Client: The target is a bacterial cold shock domain-containing protein: MSEKKLVGVVKWFNDAKGFGFIEHDSGRDVFVHYSVIEAEGFKTLKDGEEVEYEIKEGPKGLHAVKVQRKATAASESTDASSAATPSKSADSTEAAENSEAG

The starting design is a 77-residue minibinder: SSSYEKEAEELYKLLKETLEEIKAEAKKGKLSKREKAMYRKQAYTMYRYVQELEVSKKKKEEFKRLYLEVLREIKKA

In silico complex, binder last:
């Protein structure tokens, strides 16, 4: 629960060779080997797919140690209904008494 | 050797396989602009990644030489 997960977009993944790279916000690419992909069945990724991943903590290394497709996260039981944004819009509420100092 | 050295060696092998694939495809006929761009992107991505690893300068130079050879073969194809 205290592990931080990153989200990135698969730059490319070569299914036949089982490796690829994810684009990282820092501008450096992250190496992904198929063995770190957590998926049932085929351990592969699609170019342009969003993934959640963890990287190895190290001074200079950026390679993934755990990768999970974002589309499969729904199996975490939380709720499949991730669309609900509650609350009403409102509220505004009283905001208007602001200055009218002109 | 460290795990970064082993990883650099693995990527070198993959880049060598890419070079041989380019040569084989070029014998079948001209590569399209799209195929050339794909090979360039893959080779460059691997090259940049290895250059930032904490591995010996010798390994980085060795990888760079292979990378330049791949670029030359793409250009010929």

Where do they meet?

Consultant: On the target's strands, around aromatic Trp12, Phe19, Phe21 and Phe31, and on its loops at Lys17 and Pro59 to Gly61. The binder mainly uses its first two helices. All structures and outcomes here are computed, not measured.

Client: Binder Arg48, in helix 2, hydrogen-bonds to the backbone of target Gly27. Is Arg48His favourable or unfavourable for binding?

Consultant: Neither; it is predicted to be neutral. His48 makes no lasting contact, and the binder repositions, so that hydrogen bond seems dispensable. The starting design remains the reference, our best so far.

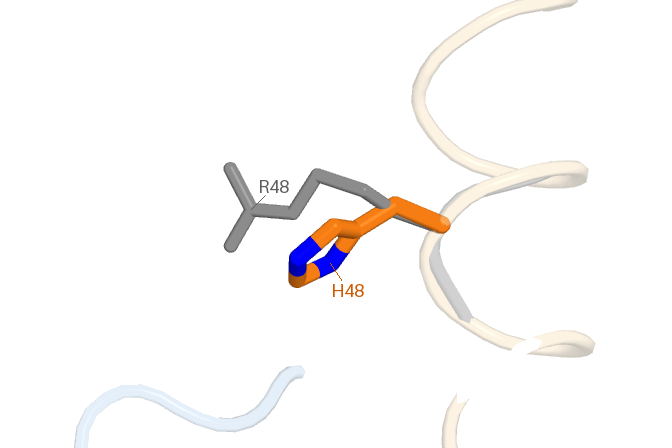
Arg48His, with no target residue near enough to draw; close-ups show old side chains gray, new ones orange and target residues blue. Here and below, any dashes link polar atoms that lie close in one sampled model; the text counts only contacts that most of the models share.

Client: Binder Thr45 hydrogen-bonds to target Trp12 and lies against it, Phe21 and Asp29, while Lys58, in helix 3, is free of the target. Would Thr45Ser+Lys58Glu help or hinder this binder?

Consultant: Neither, by prediction, so the reference stands. Ser45 loses Asp29 but keeps the rest, suggesting the hydroxyl matters more than the methyl. Glu58 stays clear.

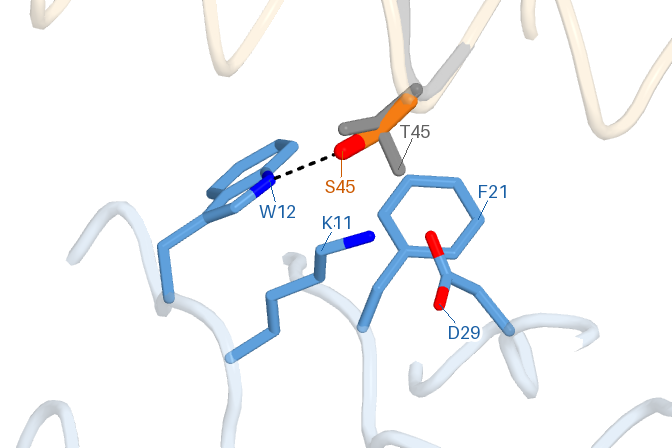
Thr45Ser with target Lys11, Trp12, Phe21 and Asp29.

Client: Binder Gln42, in helix 2, rests on target Trp12. How does Gln42Met look?

Consultant: Poor; predicted binding deteriorates, and Gln42 stays. Methionine still reaches Trp12, so the contacts don't explain the loss. This spot may prefer a polar group.

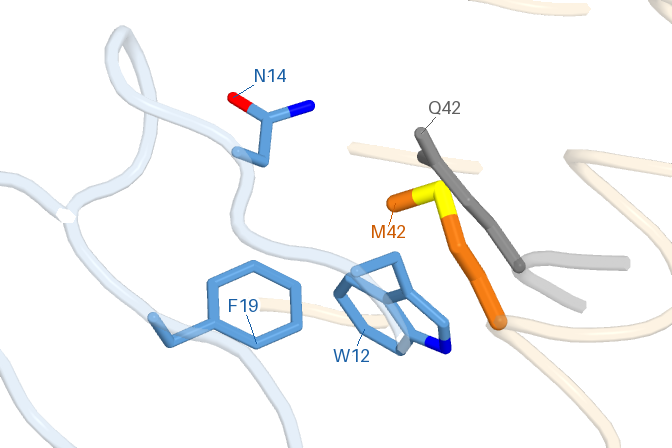
Gln42Met with target Trp12, Asn14 and Phe19.

Client: Binder Tyr49 sits against target Phe21 and Phe31, and Glu52 forms a salt bridge with target Arg28. Is Tyr49Ile+Glu52Tyr favourable?

Consultant: Strongly unfavourable in the prediction, with no reliable placement for the binder, so both are dropped. The ring at 49 and the charge at 52 are removed at once, and either loss could be responsible.

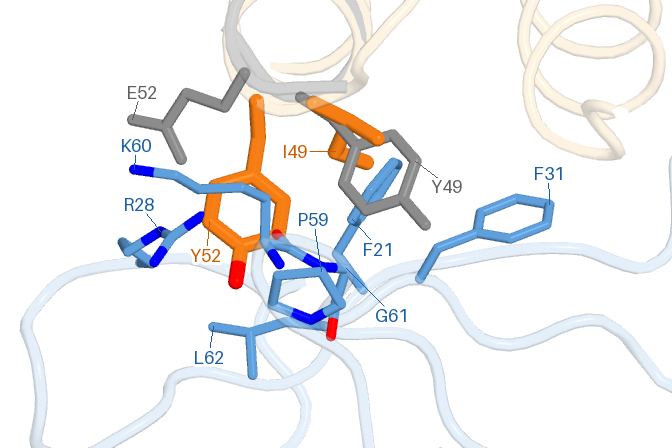
Tyr49Ile+Glu52Tyr laid onto the earlier pose, with target Phe21, Arg28, Phe31 and Pro59 to Leu62.

Client: Binder Thr18, in helix 1, only grazes target Lys17. Would Thr18Ser be better or worse?

Consultant: Better, the model says, and it becomes the reference. Ser18 still just grazes Lys17, but binder Tyr49 now reaches target Leu62. Perhaps removing the methyl lets the helices settle differently.

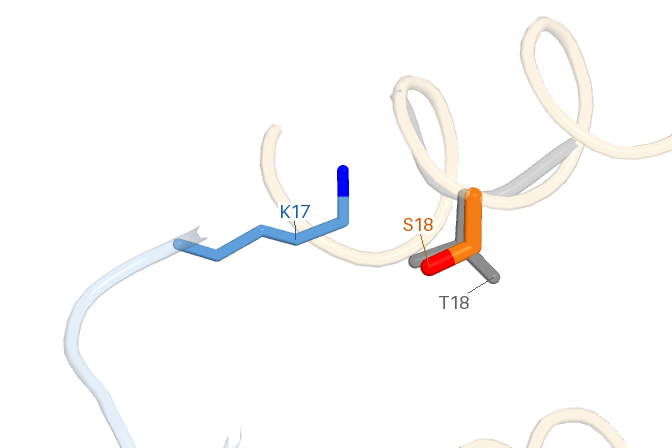
Thr18Ser with target Lys17.

Client: Neighbouring binder Glu17 also brushes target Lys17. How does Glu17Gly look?

Consultant: Very poor; predicted binding falls sharply, with no dependable arrangement, so Glu17 stays. So faint a contact hardly explains that. Glycine's flexibility may destabilise helix 1.

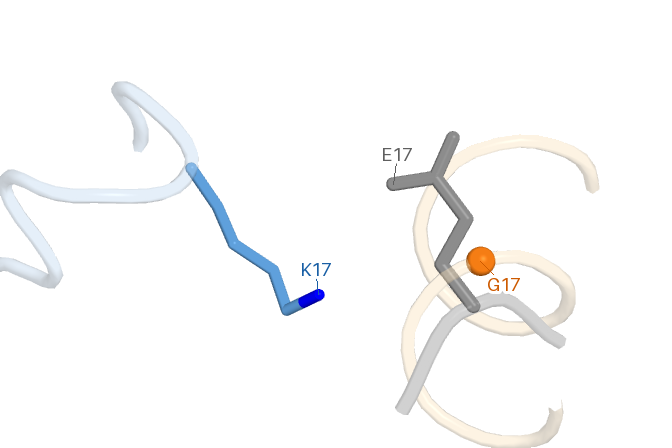
Glu17Gly with target Lys17.

Client: Binder Tyr4, early in helix 1, leans on target Gly61. Is Tyr4Ala favourable?

Consultant: It looks neutral in the prediction and is not kept. Ala4 skims target Pro59 and Lys60. As the binder moves, Tyr49 gains a hydrogen bond to target His63 but loses Leu62, and other contacts lapse. Gains and losses may cancel.

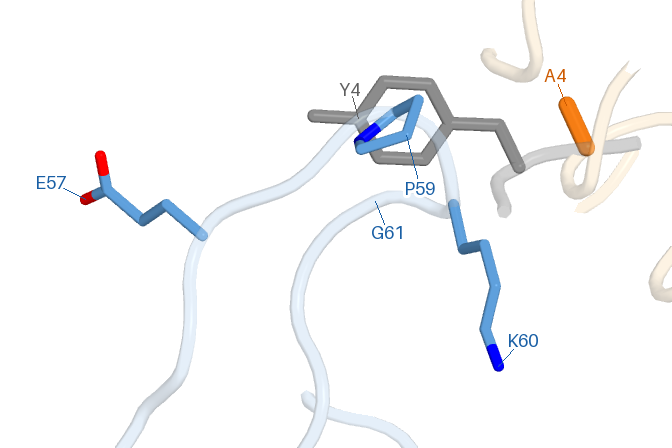
Tyr4Ala with target Glu57, Pro59, Lys60 and Gly61.

Client: Binder Arg48 now just brushes target Gly27. Tyr49 contacts target Phe21, Phe31 and Leu62, hydrogen-bonding to the Leu62 backbone. Would Arg48His+Tyr49Phe be better or worse?

Consultant: Better by prediction, making a new reference. His48 holds no contact, while Phe49 gives up the hydrogen bond, keeps those neighbours and adds Gly61. The binder resettles, bringing its Leu15 and Ser18 onto target Phe19. Since Arg48His alone was neutral earlier, the likelier cause is a plain ring suiting this nonpolar patch.

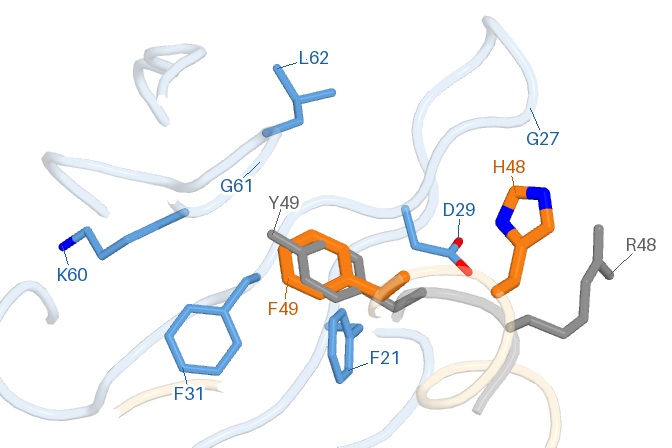
Arg48His+Tyr49Phe with target Phe21, Gly27, Asp29, Phe31 and Lys60 to Leu62.

Client: Binder Leu14, in helix 1, touches target Lys17 and Phe19. How does Leu14Phe look?

Consultant: Very poor; computed binding deteriorates greatly, and the reference holds. Phe14 keeps both partners, but the binder shifts and its Leu15 and Ser18 leave Phe19. The ring may be too bulky among these particular neighbours.

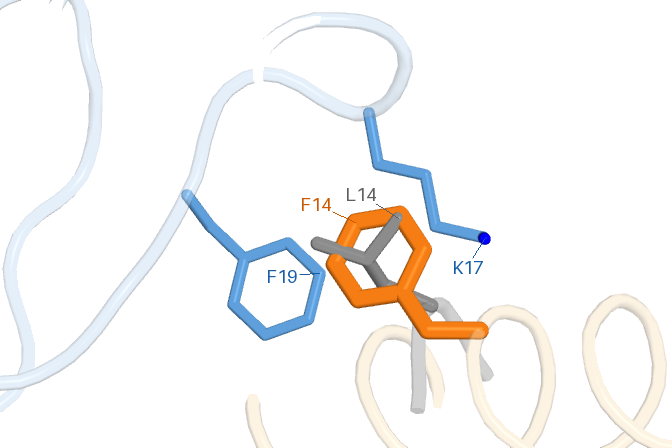
Leu14Phe with target Lys17 and Phe19.

Client: Binder Glu7, in helix 1, lies along target Lys60, and Phe49 against target Phe21, Phe31, Gly61 and Leu62. Is Glu7Asp+Phe49Leu favourable?

Consultant: It is predicted to be highly unfavourable, so neither is kept. Asp7 scarcely reaches Lys60, and Leu49 loses Gly61 and Leu62. Both probably fall short, though their shares can't be separated.

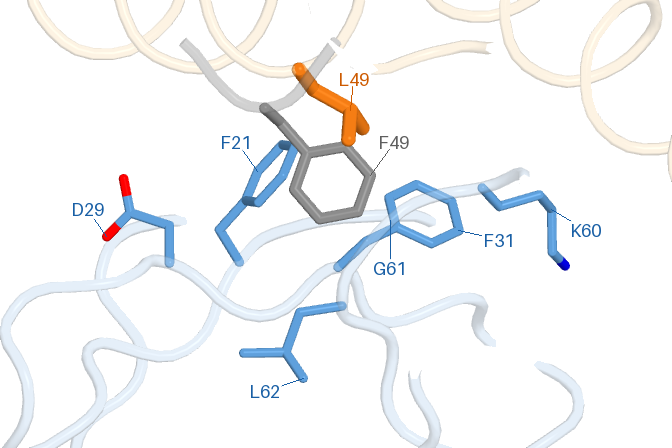
Phe49Leu with target Phe21, Asp29, Phe31 and Lys60 to Leu62.

Client: Binder Tyr4 now meets target Pro59, Leu14 meets Lys17 and Phe19, and Met46, in helix 2, meets Trp12 and Phe19. Would Tyr4Glu+Leu14Phe+Met46Leu be better or worse?

Consultant: Better in the model, and all three enter the reference. Each keeps its partners, while Phe14 adds target Phe31 and Leu46 adds target Phe21. Leu14Phe alone fared badly, so context matters. Leu46 may make room for the ring, but no variant isolates that.

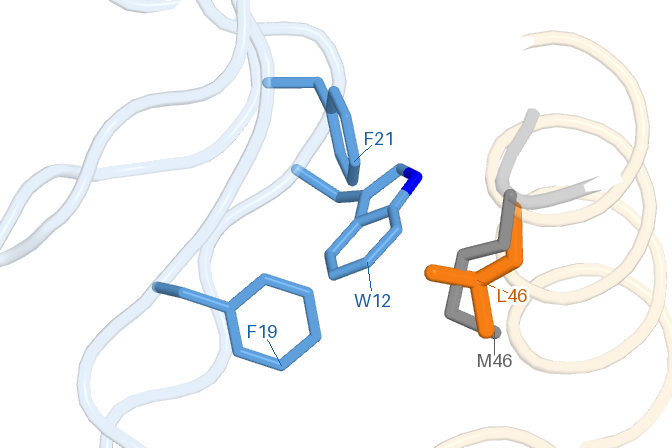
Met46Leu with target Trp12, Phe19 and Phe21.

Client: Binder Ala8, in helix 1, touches target Pro59, and Leu53, in the loop after helix 2, touches target Lys60. How does Ala8Val+Leu53Met look?

Consultant: Promising; predicted binding improves, and this becomes the reference. Met53 keeps Lys60, and binder Val8 and Phe49 now reach it too, although Phe14 loses target Phe31. Together the changes may enclose the lysine's nonpolar stem more snugly.

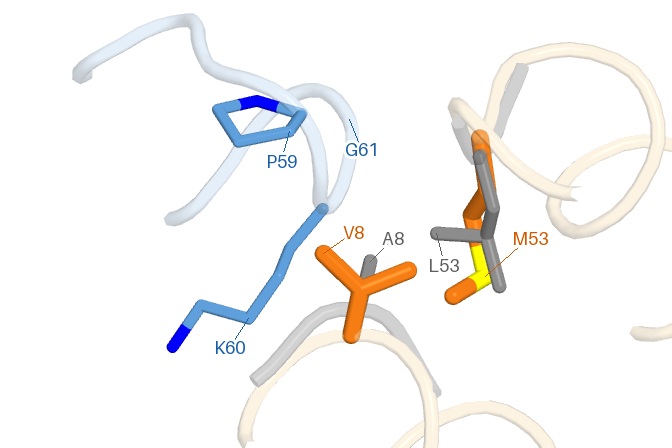
Ala8Val+Leu53Met with target Pro59, Lys60 and Gly61.

Client: Binder His48 skims target Gly27, Arg28 and Asp29, while Ser3 and Lys57, in helices 1 and 3, have no regular partner. Is Ser3Tyr+His48Arg+Lys57Ser favourable?

Consultant: It is predicted to be neutral, leaving the reference alone. Arg48 only brushes Gly27 and the others stay free, so all three seem peripheral.

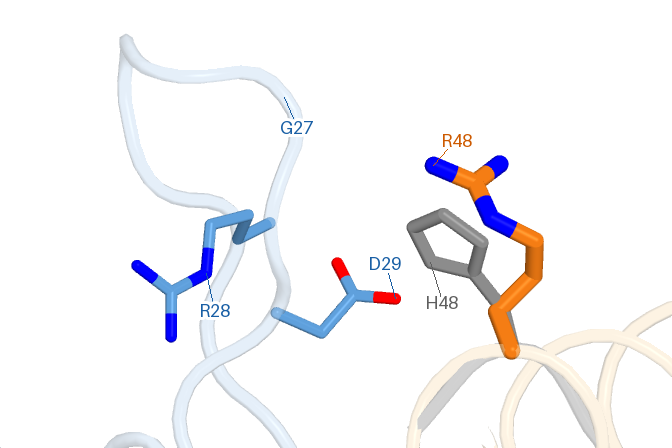
His48Arg with target Gly27, Arg28 and Asp29.

Client: Binder Leu46 covers target Trp12, Phe19 and Phe21, and Phe49 covers Phe21, Phe31, Lys60 and Gly61. Would Leu46Lys+Phe49Ala be better or worse?

Consultant: Far worse by prediction, with no trustworthy docking, so both are dropped. Lysine would put a charge among aromatic rings and alanine would leave a hollow; either could be damaging.

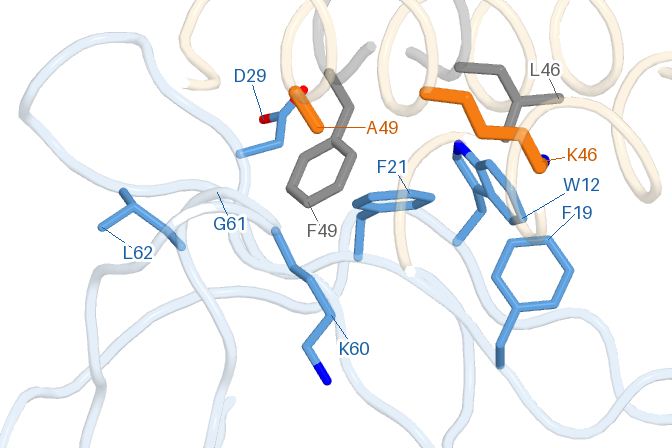
Leu46Lys+Phe49Ala laid onto the earlier pose, with target Trp12, Phe19, Phe21, Asp29 and Lys60 to Leu62.

Client: Binder Lys58 and Lys76, in helix 3, don't engage the target. How does Lys58Arg+Lys76Arg look?

Consultant: Unremarkable, with predicted binding about unchanged, so the reference stays. The arginines keep the charge and find no partner, which probably explains it.

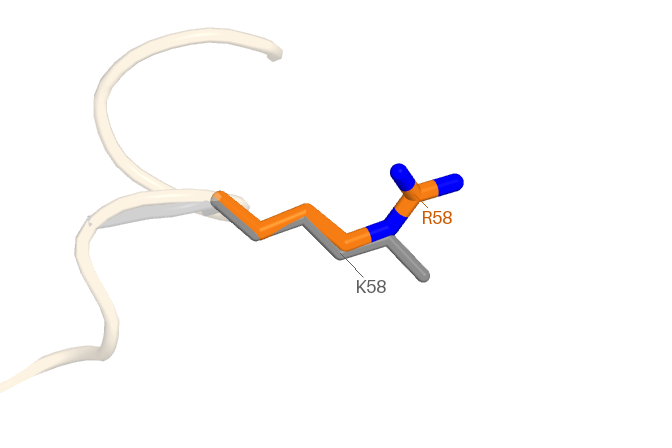
Lys58Arg, with no target residue near enough to draw.

Client: Binder Lys16, in helix 1, and Lys75, in helix 3, also lack lasting contacts. Is Lys16Phe+Lys75Ala favourable?

Consultant: It computes as neutral and is not kept. Neither replacement engages the target, and an added ring presumably gains little without a partner.

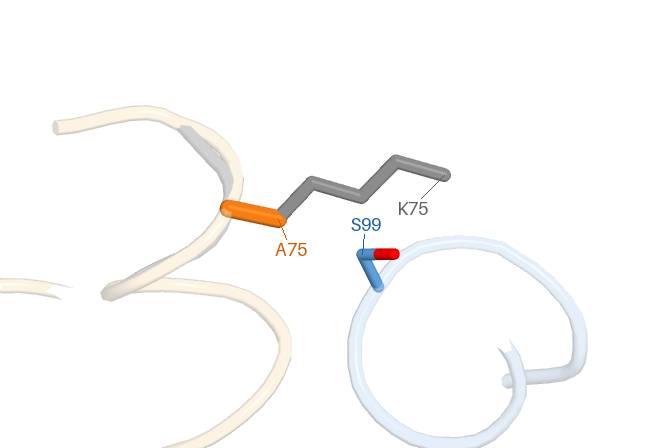
Lys75Ala with target Ser99.

Client: Binder Glu21, in helix 1, rests against target Lys17 and forms a salt bridge with it, while His48 skims target Gly27 to Asp29. Would Glu21Asp+His48Arg be better or worse?

Consultant: Neither, in the prediction, so the reference holds. Asp21 loses the packing but keeps the salt bridge, and Arg48 has no stable contact. Charge seems to matter more than length at 21.

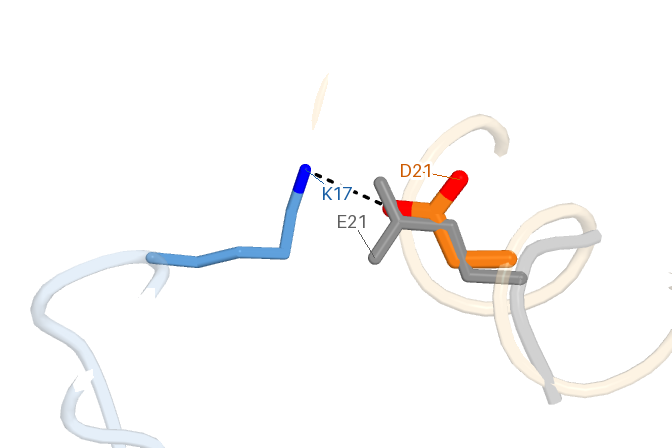
Glu21Asp with target Lys17.

Client: Which design is best overall?

Consultant: The one carrying Tyr4Glu+Ala8Val+Leu14Phe+Thr18Ser+Met46Leu+Arg48His+Tyr49Phe+Leu53Met. It is predicted to bind far better than the start, through a confidently modelled interface: SSSEEKEVEELYKFLKESLEEIKAEAKKGKLSKREKAMYRKQAYTLYHFVQEMEVSKKKKEEFKRLYLEVLREIKKA

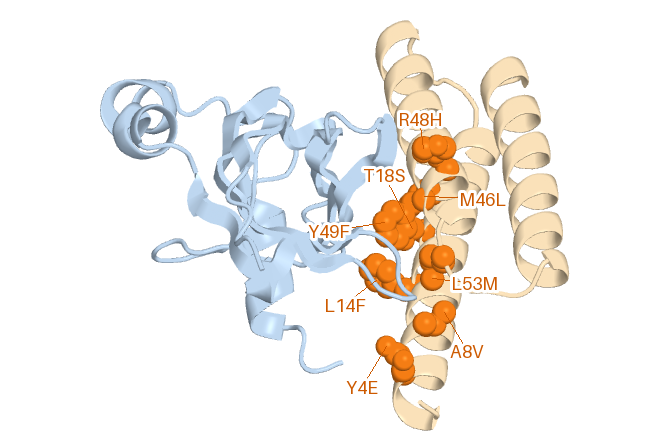
The final complex, target pale blue and binder pale orange, with side chains that differ from the start as orange spheres.

Client: So what does this target want from a binder?

Consultant: The predictions favour nonpolar cover for its aromatic face: binder Leu46 over Trp12, Phe19 and Phe21, Phe49 over Phe21 and Phe31, and Leu11 against Phe31. Binder Phe14 suits target Phe19 only in the right company. Binder Val8 and Met53 flank target Lys60.

At the rim, they favour a small hydroxyl side chain at binder 45 and glutamine at 42 beside target Trp12, and serine at 18. Acidic binder residues at 7, 21 and 52 pair with target Lys60, Lys17 and Arg28 respectively. Binder positions 4 and 48 and the tested helix 3 sites look tolerant.

They disfavour glycine at binder 17, methionine at 42 and enlarging 14 on its own. Every variant that removes the ring at 49 also does far worse, though always with a second change, including lysine at 46 or a shorter acid at 7.